Mutational analysis of a minibinder against ribosomal protein L30E

The target was ribosomal protein L30E from Oscillospiraceae.

Target sequence: MKDKTGLLTMCKKAGRLVTGMDMAKDACRNGTAFAVFTASDLSEKSLKEIRFHCGQGGVPLYASGMTMDEIGTALGKRSGIIAVTDKGFAAGLSKGLVPADTTEK

Starting binder sequence: MTARELAIEILEEMVEESEDKPVLQSIVKVILRQVRNGEIKDEKTVKEFAYDLFDYFIEYYEDDEELIERLRERMREYL

Predicted complex (target, then binder):
Amino acid sequence: MKDKTGLLTMCKKAGRLVTGMDMAKDACRNGTAFAVFTASDLSEKSLKEIRFHCGQGGVPLYASGMTMDEIGTALGKRSGIIAVTDKGFAAGLSKGLVPADTTEK
Amino acid sequence: MTARELAIEILEEMVEESEDKPVLQSIVKVILRQVRNGEIKDEKTVKEFAYDLFDYFIEYYEDDEELIERLRERMREYL
Repeated sequence: MKDKTGLLTMCKKAGRLVTGMDMAKDACRNGTAFAVFTASDLSEKSLKEIRFHCGQGGVPLYASGMTMDEIGTALGKRSGIIAVTDKGFAAGLSKGLVPADTTEK
Repeated sequence: MTARELAIEILEEMVEESEDKPVLQSIVKVILRQVRNGEIKDEKTVKEFAYDLFDYFIEYYEDDEELIERLRERMREYL
């Protein structure tokens, strides 16, 4: 996803992403999230938590390949979790990425 | 012609020229809809989206020099 920072900033400008654990969990729960992306330096505890909510909501989860600082540079706010709320942006940002296994076990 | 009207024309052309790339077309359609329905009203913001989309378009159509040059001429008029 690092080579797609322009698309990521466009997604933010269009109001089609939310950031942070609470907002991402809400987007998974209420069916508005089409993909969730995580920072490469997200803590194991946070990763486990968002993975659970993605699995519950049927939302694909991707490792972004970007650190929280790199995401912060792109979005203007340091973030470890991005939930994309538009199908087209989600497809574009996830192109070439393999979704994480969000099933239990 | 206003900058907003010119941006709409450019975005409409991008939609037409991206039928073979559904993900790209979907993204252009989102921005076009927002400009048309007034969710994006600020002329500076509309211009930024148009340039951002054009840069992204180049990445998808890098081997179609005629299309890219045609769109570049349209973007030049927008300046």

All structures and changes in binding were computational predictions, and none was verified experimentally.

(1) The first candidate carried p.Ile27Ser in helix 2 of the binder, where isoleucine had rested against target Gly88 and Phe89. With this mutation, predicted affinity fell far below that of the starting design, which remained the current lead. The binder could no longer be placed reliably on the target. A small, polar serine probably could not cover the surface offered by a glycine and its aromatic neighbour.

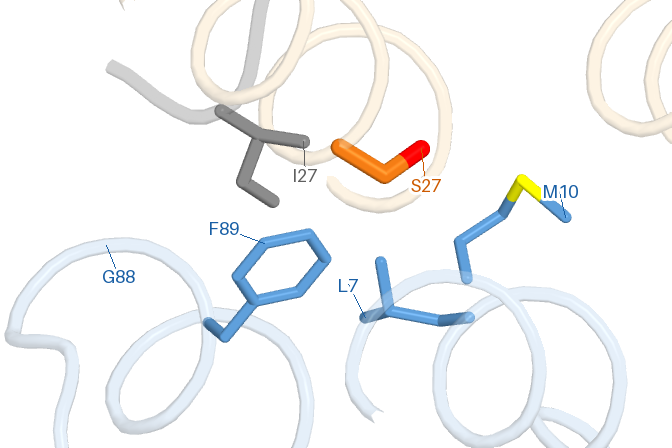
The p.Ile27Ser site, with the old side chain in gray, the new one in orange, and target Leu7, Met10, Gly88 and Phe89 in blue. These views use one predicted model apiece and draw its polar contacts as dashes; the text counts only contacts that most of the models share.

(2) The mutation p.Tyr56Gly removed a helix 3 ring that had lain against target Leu7 and Met10. The modelled interaction lost strength against the current lead, and the candidate was dropped. No dependable binding geometry emerged. Loss of nonpolar contact was a likely cause, although the flexibility of glycine may also have loosened the helix.

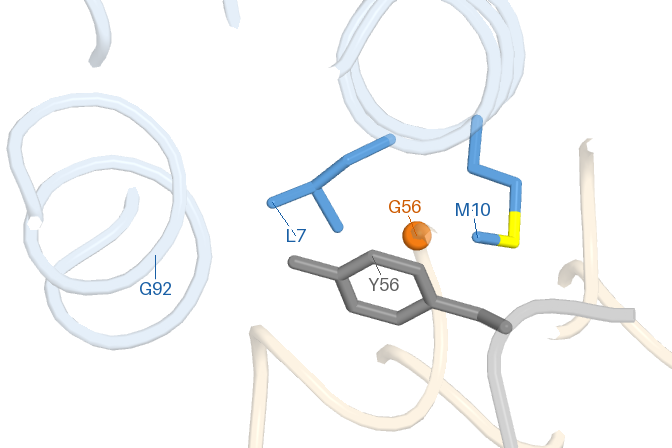
The p.Tyr56Gly site with target Leu7, Met10 and Gly92.

(3) This candidate combined p.Phe49Leu and p.Tyr56Ser in helix 3. Phe49 had contacted target Met10, Lys13 and Ala14, and Tyr56 had contacted target Leu7 and Met10. The pair was predicted to be strongly affinity-reducing and was not kept. The arrangement of the complex was uncertain. Replacing both rings around Met10 may have left too little hydrophobic contact, but this candidate alone could not apportion the loss.

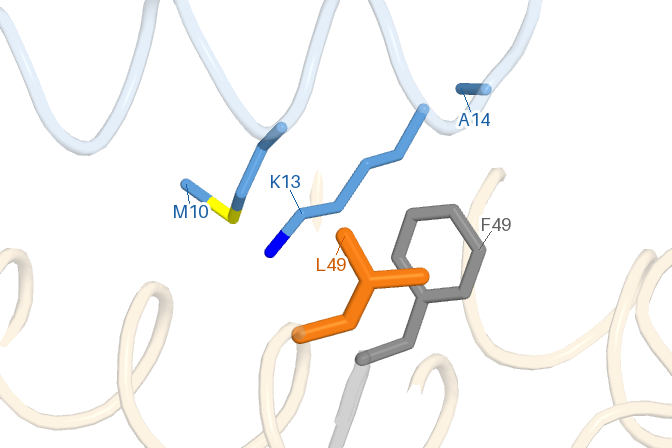
The p.Phe49Leu site with target Met10, Lys13 and Ala14.

(4) The mutation p.Glu48Arg reversed the charge of a helix 3 residue that had formed a salt bridge with target Lys13. Predicted affinity went down, and the starting design remained the current lead. No reliable placement was obtained from which to read new contacts. Arginine presumably replaced an attraction to the lysine with a repulsion.

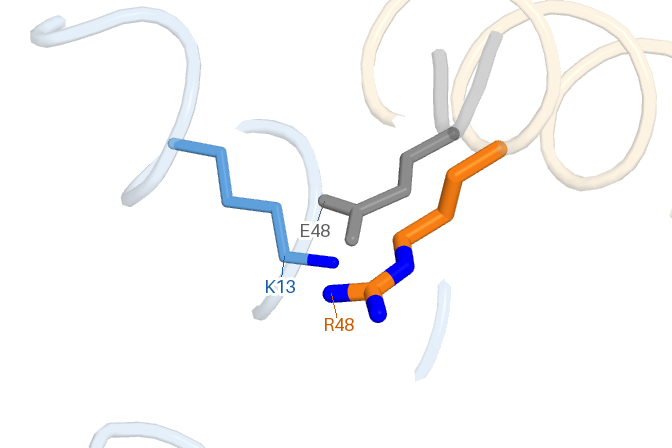
The p.Glu48Arg site with target Lys13.

(5) In helix 2, p.Val30Thr replaced a valine that had leaned on target Phe89. With the binder so modified, its computed affinity rose sharply, and this candidate became the current lead. Thr30 sat against target Asp86 and hydrogen-bonded to it, while binder Glu39 gained a salt bridge with target Arg16. Threonine resembles valine in shape but has a hydroxyl in place of a methyl group, which probably suited a position where nonpolar target surface met an acidic loop residue.

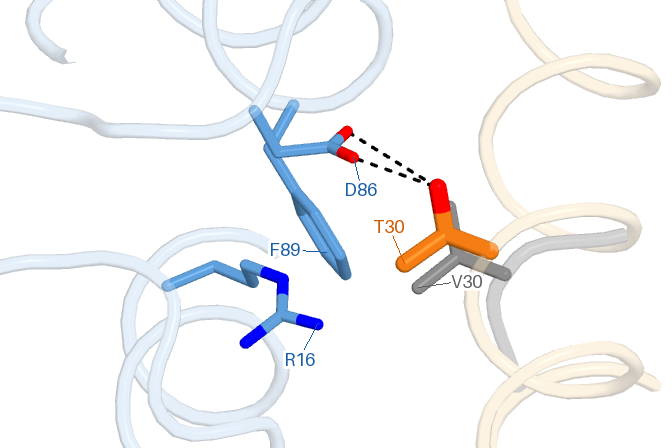
The p.Val30Thr site with target Arg16, Asp86 and Phe89.

(6) The mutations p.Arg4Lys and p.Gln34Val were introduced together. Arg4, in helix 1, had made no persistent target contact, whereas Gln34, in helix 2, had hydrogen-bonded to the backbone of target Ala14. The predicted interaction gained strength over the current lead, and both mutations were carried forward. Lys4 also lacked a stable contact, and Val34 only grazed target Ala14 and Arg16. Elsewhere, binder Ile27, Thr30 and Thr45 gained contacts with target Leu7, Phe89 and Lys13, respectively. The shorter residue at position 34 may have let the helices settle closer, but neither mutation was tested alone.

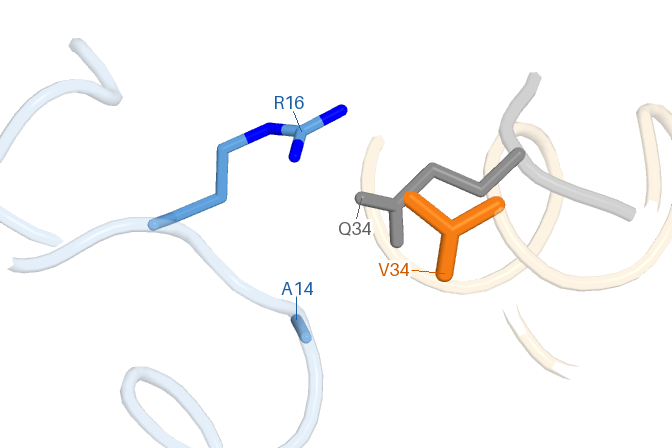
The p.Gln34Val site with target Ala14 and Arg16.

(7) This candidate paired p.Arg33Tyr in helix 2 with p.Glu48Asp in helix 3. Arg33 had lain near the like charge of target Arg16, and Glu48 had formed its salt bridge with target Lys13. The combination was computed to be affinity-reducing and was discarded. Tyr33 merely brushed Arg16, Asp48 held no lasting contact, and binder Thr45 lost touch with Lys13. Aspartate may have been too short to reach the lysine, although a cost from the tyrosine could not be excluded.

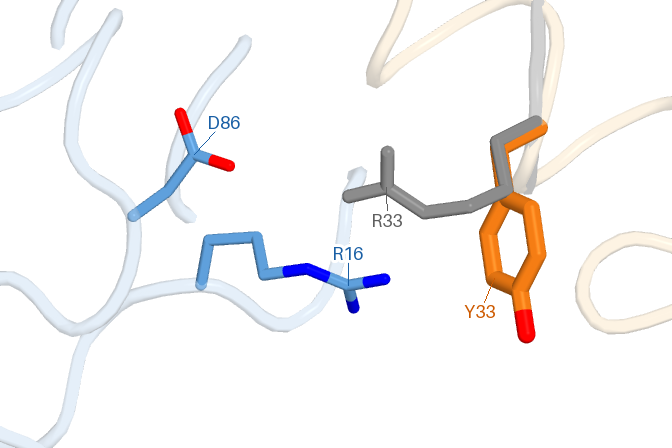
The p.Arg33Tyr site with target Arg16 and Asp86.

(8) The mutation p.Glu39Ala truncated the binder loop residue that had paired with target Arg16. Predicted affinity went down, so glutamate was retained. Ala39 did not engage the target, and binder Thr45 lost its contact with target Lys13. Binder Thr30 and Val34 gained packing against target Arg16 and Ala14, respectively, but this apparently did not make up for the salt bridge.

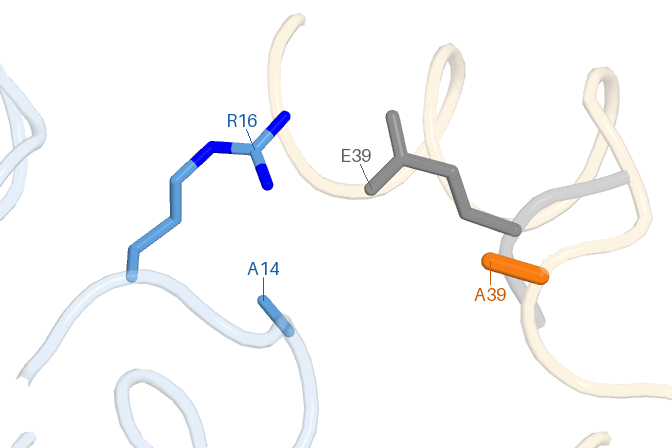
The p.Glu39Ala site with target Ala14 and Arg16.

(9) In helix 2, p.Arg33Lys exchanged the basic residue near target Arg16 for another. The modified binder's predicted affinity held roughly steady, and the current lead was unchanged. Lys33 still placed a positive charge close to Arg16, so any repulsion probably persisted.

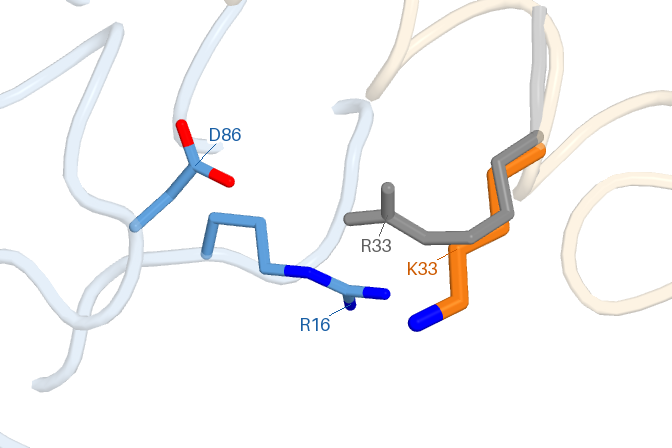
The p.Arg33Lys site with target Arg16 and Asp86.

(10) The mutation p.Phe49Leu was made alone, replacing the helix 3 ring that had covered target Met10, Lys13 and Ala14. The modelled interaction gained strength, and this candidate became the current lead. Leu49 kept the same partners, and binder Val34 now packed against Ala14. Leucine may have fitted this patch more easily while preserving its hydrophobic cover. The result pointed to p.Tyr56Ser as the likelier liability in candidate 3, although that candidate had been built on a different background.

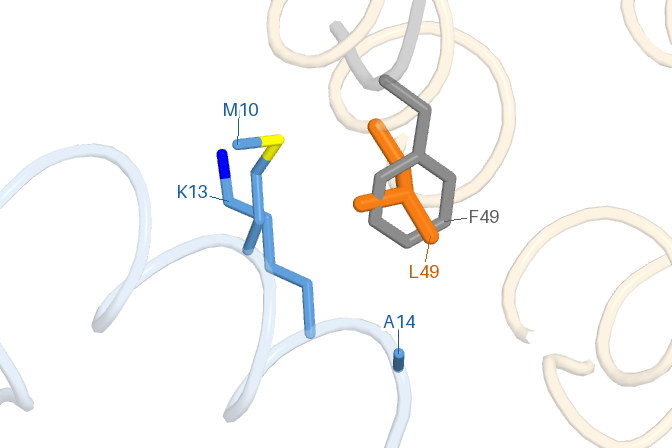
The p.Phe49Leu site with target Met10, Lys13 and Ala14.

(11) The mutation p.Tyr56Phe removed the hydroxyl from the helix 3 ring lying on target Leu7 and Met10. It was predicted to be essentially affinity-neutral and was not adopted. Phe56 preserved both contacts. Taken with the glycine variant, this suggested that the ring supplied the useful packing and that the hydroxyl added little.

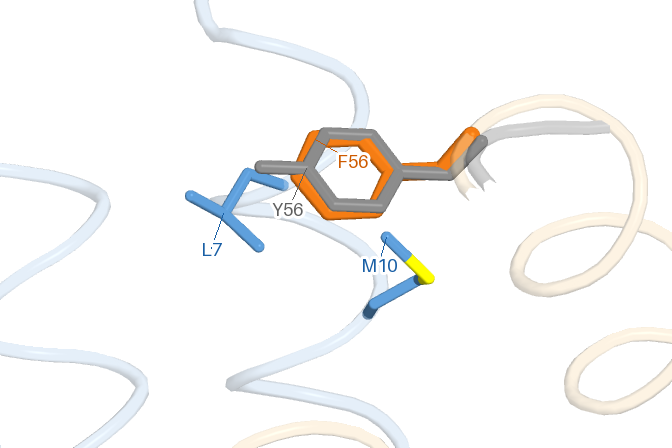
The p.Tyr56Phe site with target Leu7 and Met10.

(12) In the binder loop, p.Glu39Lys reversed the charge of the salt-bridge partner of target Arg16. Predicted affinity went down, and the current lead was kept. Lys39 found no stable partner, binder Leu49 lost contact with target Ala14, and binder Thr30 came to rest against Arg16. Because alanine had also been unfavorable here, loss of the acidic group was the simplest explanation for both results.

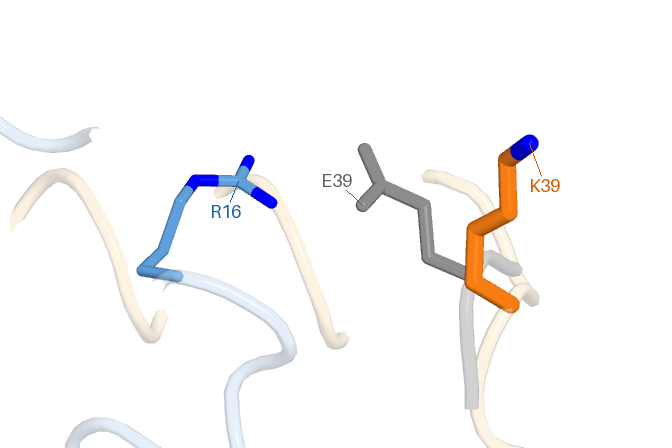
The p.Glu39Lys site with target Arg16.

(13) This candidate carried p.Met1Pro and p.Val23Ile. The binder's N-terminal methionine had made no sustained target contact, while Val23, in helix 2, had touched target Ala91. With these mutations, computed affinity remained about level, and neither was carried forward. Pro1 did not engage the target, and Ile23 still met Ala91, suggesting that the extra carbon found little further surface to cover.

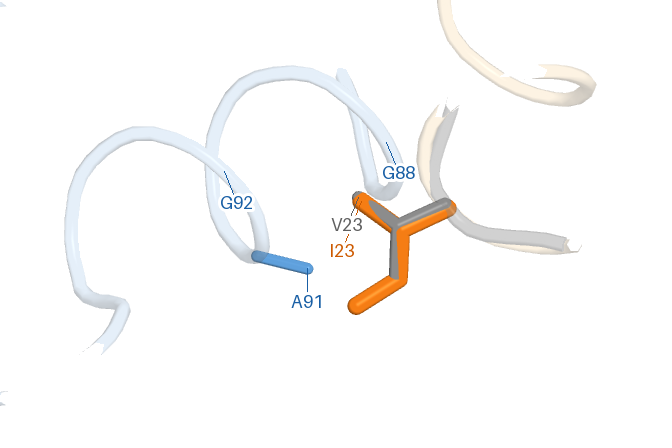
The p.Val23Ile site with target Gly88, Ala91 and Gly92.

(14) The mutations p.Glu48Leu and p.Tyr56Asn were combined in helix 3, where Glu48 had paired with target Lys13 and Tyr56 had covered target Leu7 and Met10. The predicted interaction lost a great deal of strength against the current lead, and the candidate was rejected. Leu48 made no persistent contact, Asn56 reached only Met10, and binder Val34 and Leu49 both lost their packing against target Ala14. Losing a salt bridge and a ring together probably accounted for the decline, but their shares could not be separated.

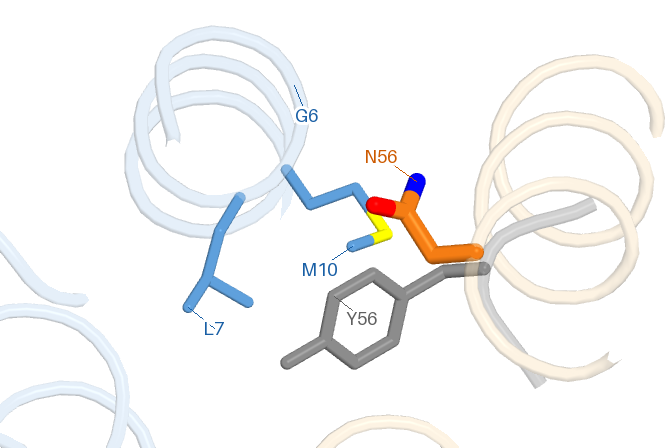
The p.Tyr56Asn site with target Gly6, Leu7 and Met10.

(15) In helix 3, p.Thr45Ile replaced a threonine that had rested against target Lys13. The mutation was computed to be approximately affinity-neutral, and threonine was retained. Ile45 made the same contact, so either branched side chain appeared able to lie along the lysine, with no evident need for a hydroxyl.

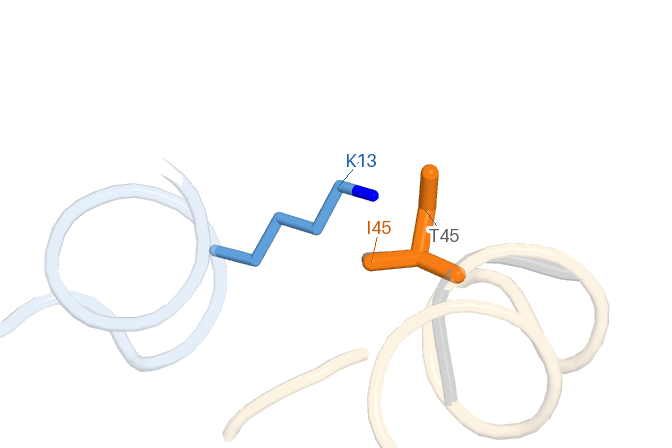
The p.Thr45Ile site with target Lys13.

(16) The mutation p.Lys44Arg altered a helix 3 residue that had no consistent contact with the target. Predicted affinity stayed about the same, and the current lead was unchanged. Arg44 likewise found no partner, and conserving the charge outside the interface presumably changed little.

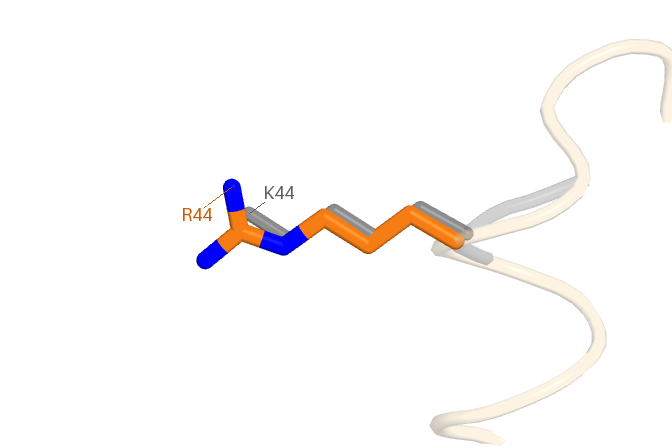
The p.Lys44Arg site, with no target residue near enough to be drawn.

The best design overall was candidate 10, which carried p.Arg4Lys, p.Val30Thr, p.Gln34Val and p.Phe49Leu. It was predicted to bind far better than the starting design, and its interface was modelled with confidence.

Final binder sequence: MTAKELAIEILEEMVEESEDKPVLQSIVKTILRVVRNGEIKDEKTVKELAYDLFDYFIEYYEDDEELIERLRERMREYL

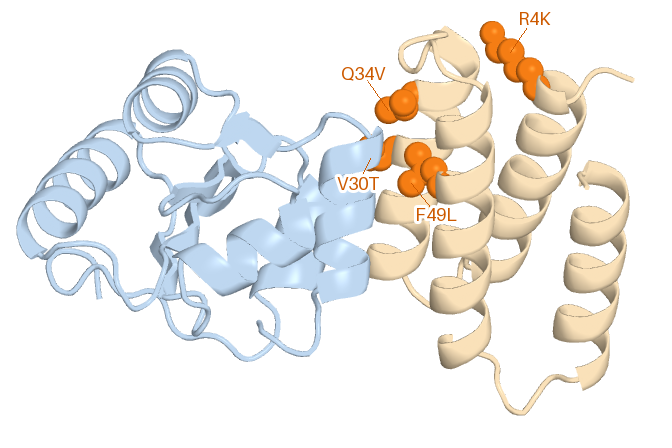
The whole final complex, with the target in pale blue, the binder in pale orange and the side chains that differ from the start as orange spheres.

Taken together, the predictions favored a hydrophobic face built from binder helices 2 and 3. Position 27 called for a sizeable nonpolar side chain against target Leu7, Gly88 and Phe89, and position 56 was served about equally by tyrosine or phenylalanine over target Leu7 and Met10. Leucine was preferred to phenylalanine at position 49, against target Met10, Lys13 and Ala14. Binder Val34 also met Ala14, although its benefit was never isolated. Binder Ile31 on target Phe89 and binder Leu53 on target Met10 extended this face but were not varied.

Around that face, the predictions favored polar partners matched to the target's charges: threonine at binder position 30 to hydrogen-bond with Asp86, glutamate at 39 to pair with Arg16, and glutamate at 48 to reach Lys13, which the untested binder Asp52 also engaged. Binder positions 23, 33, 44 and 45 tolerated replacements of similar shape or charge without clear gain. The changes to avoid, according to the predictions, were small or polar substitutes for the large side chains at positions 27 and 56, removal or reversal of the negative charges at 39 and 48, and possibly even shortening of the acidic side chain at 48.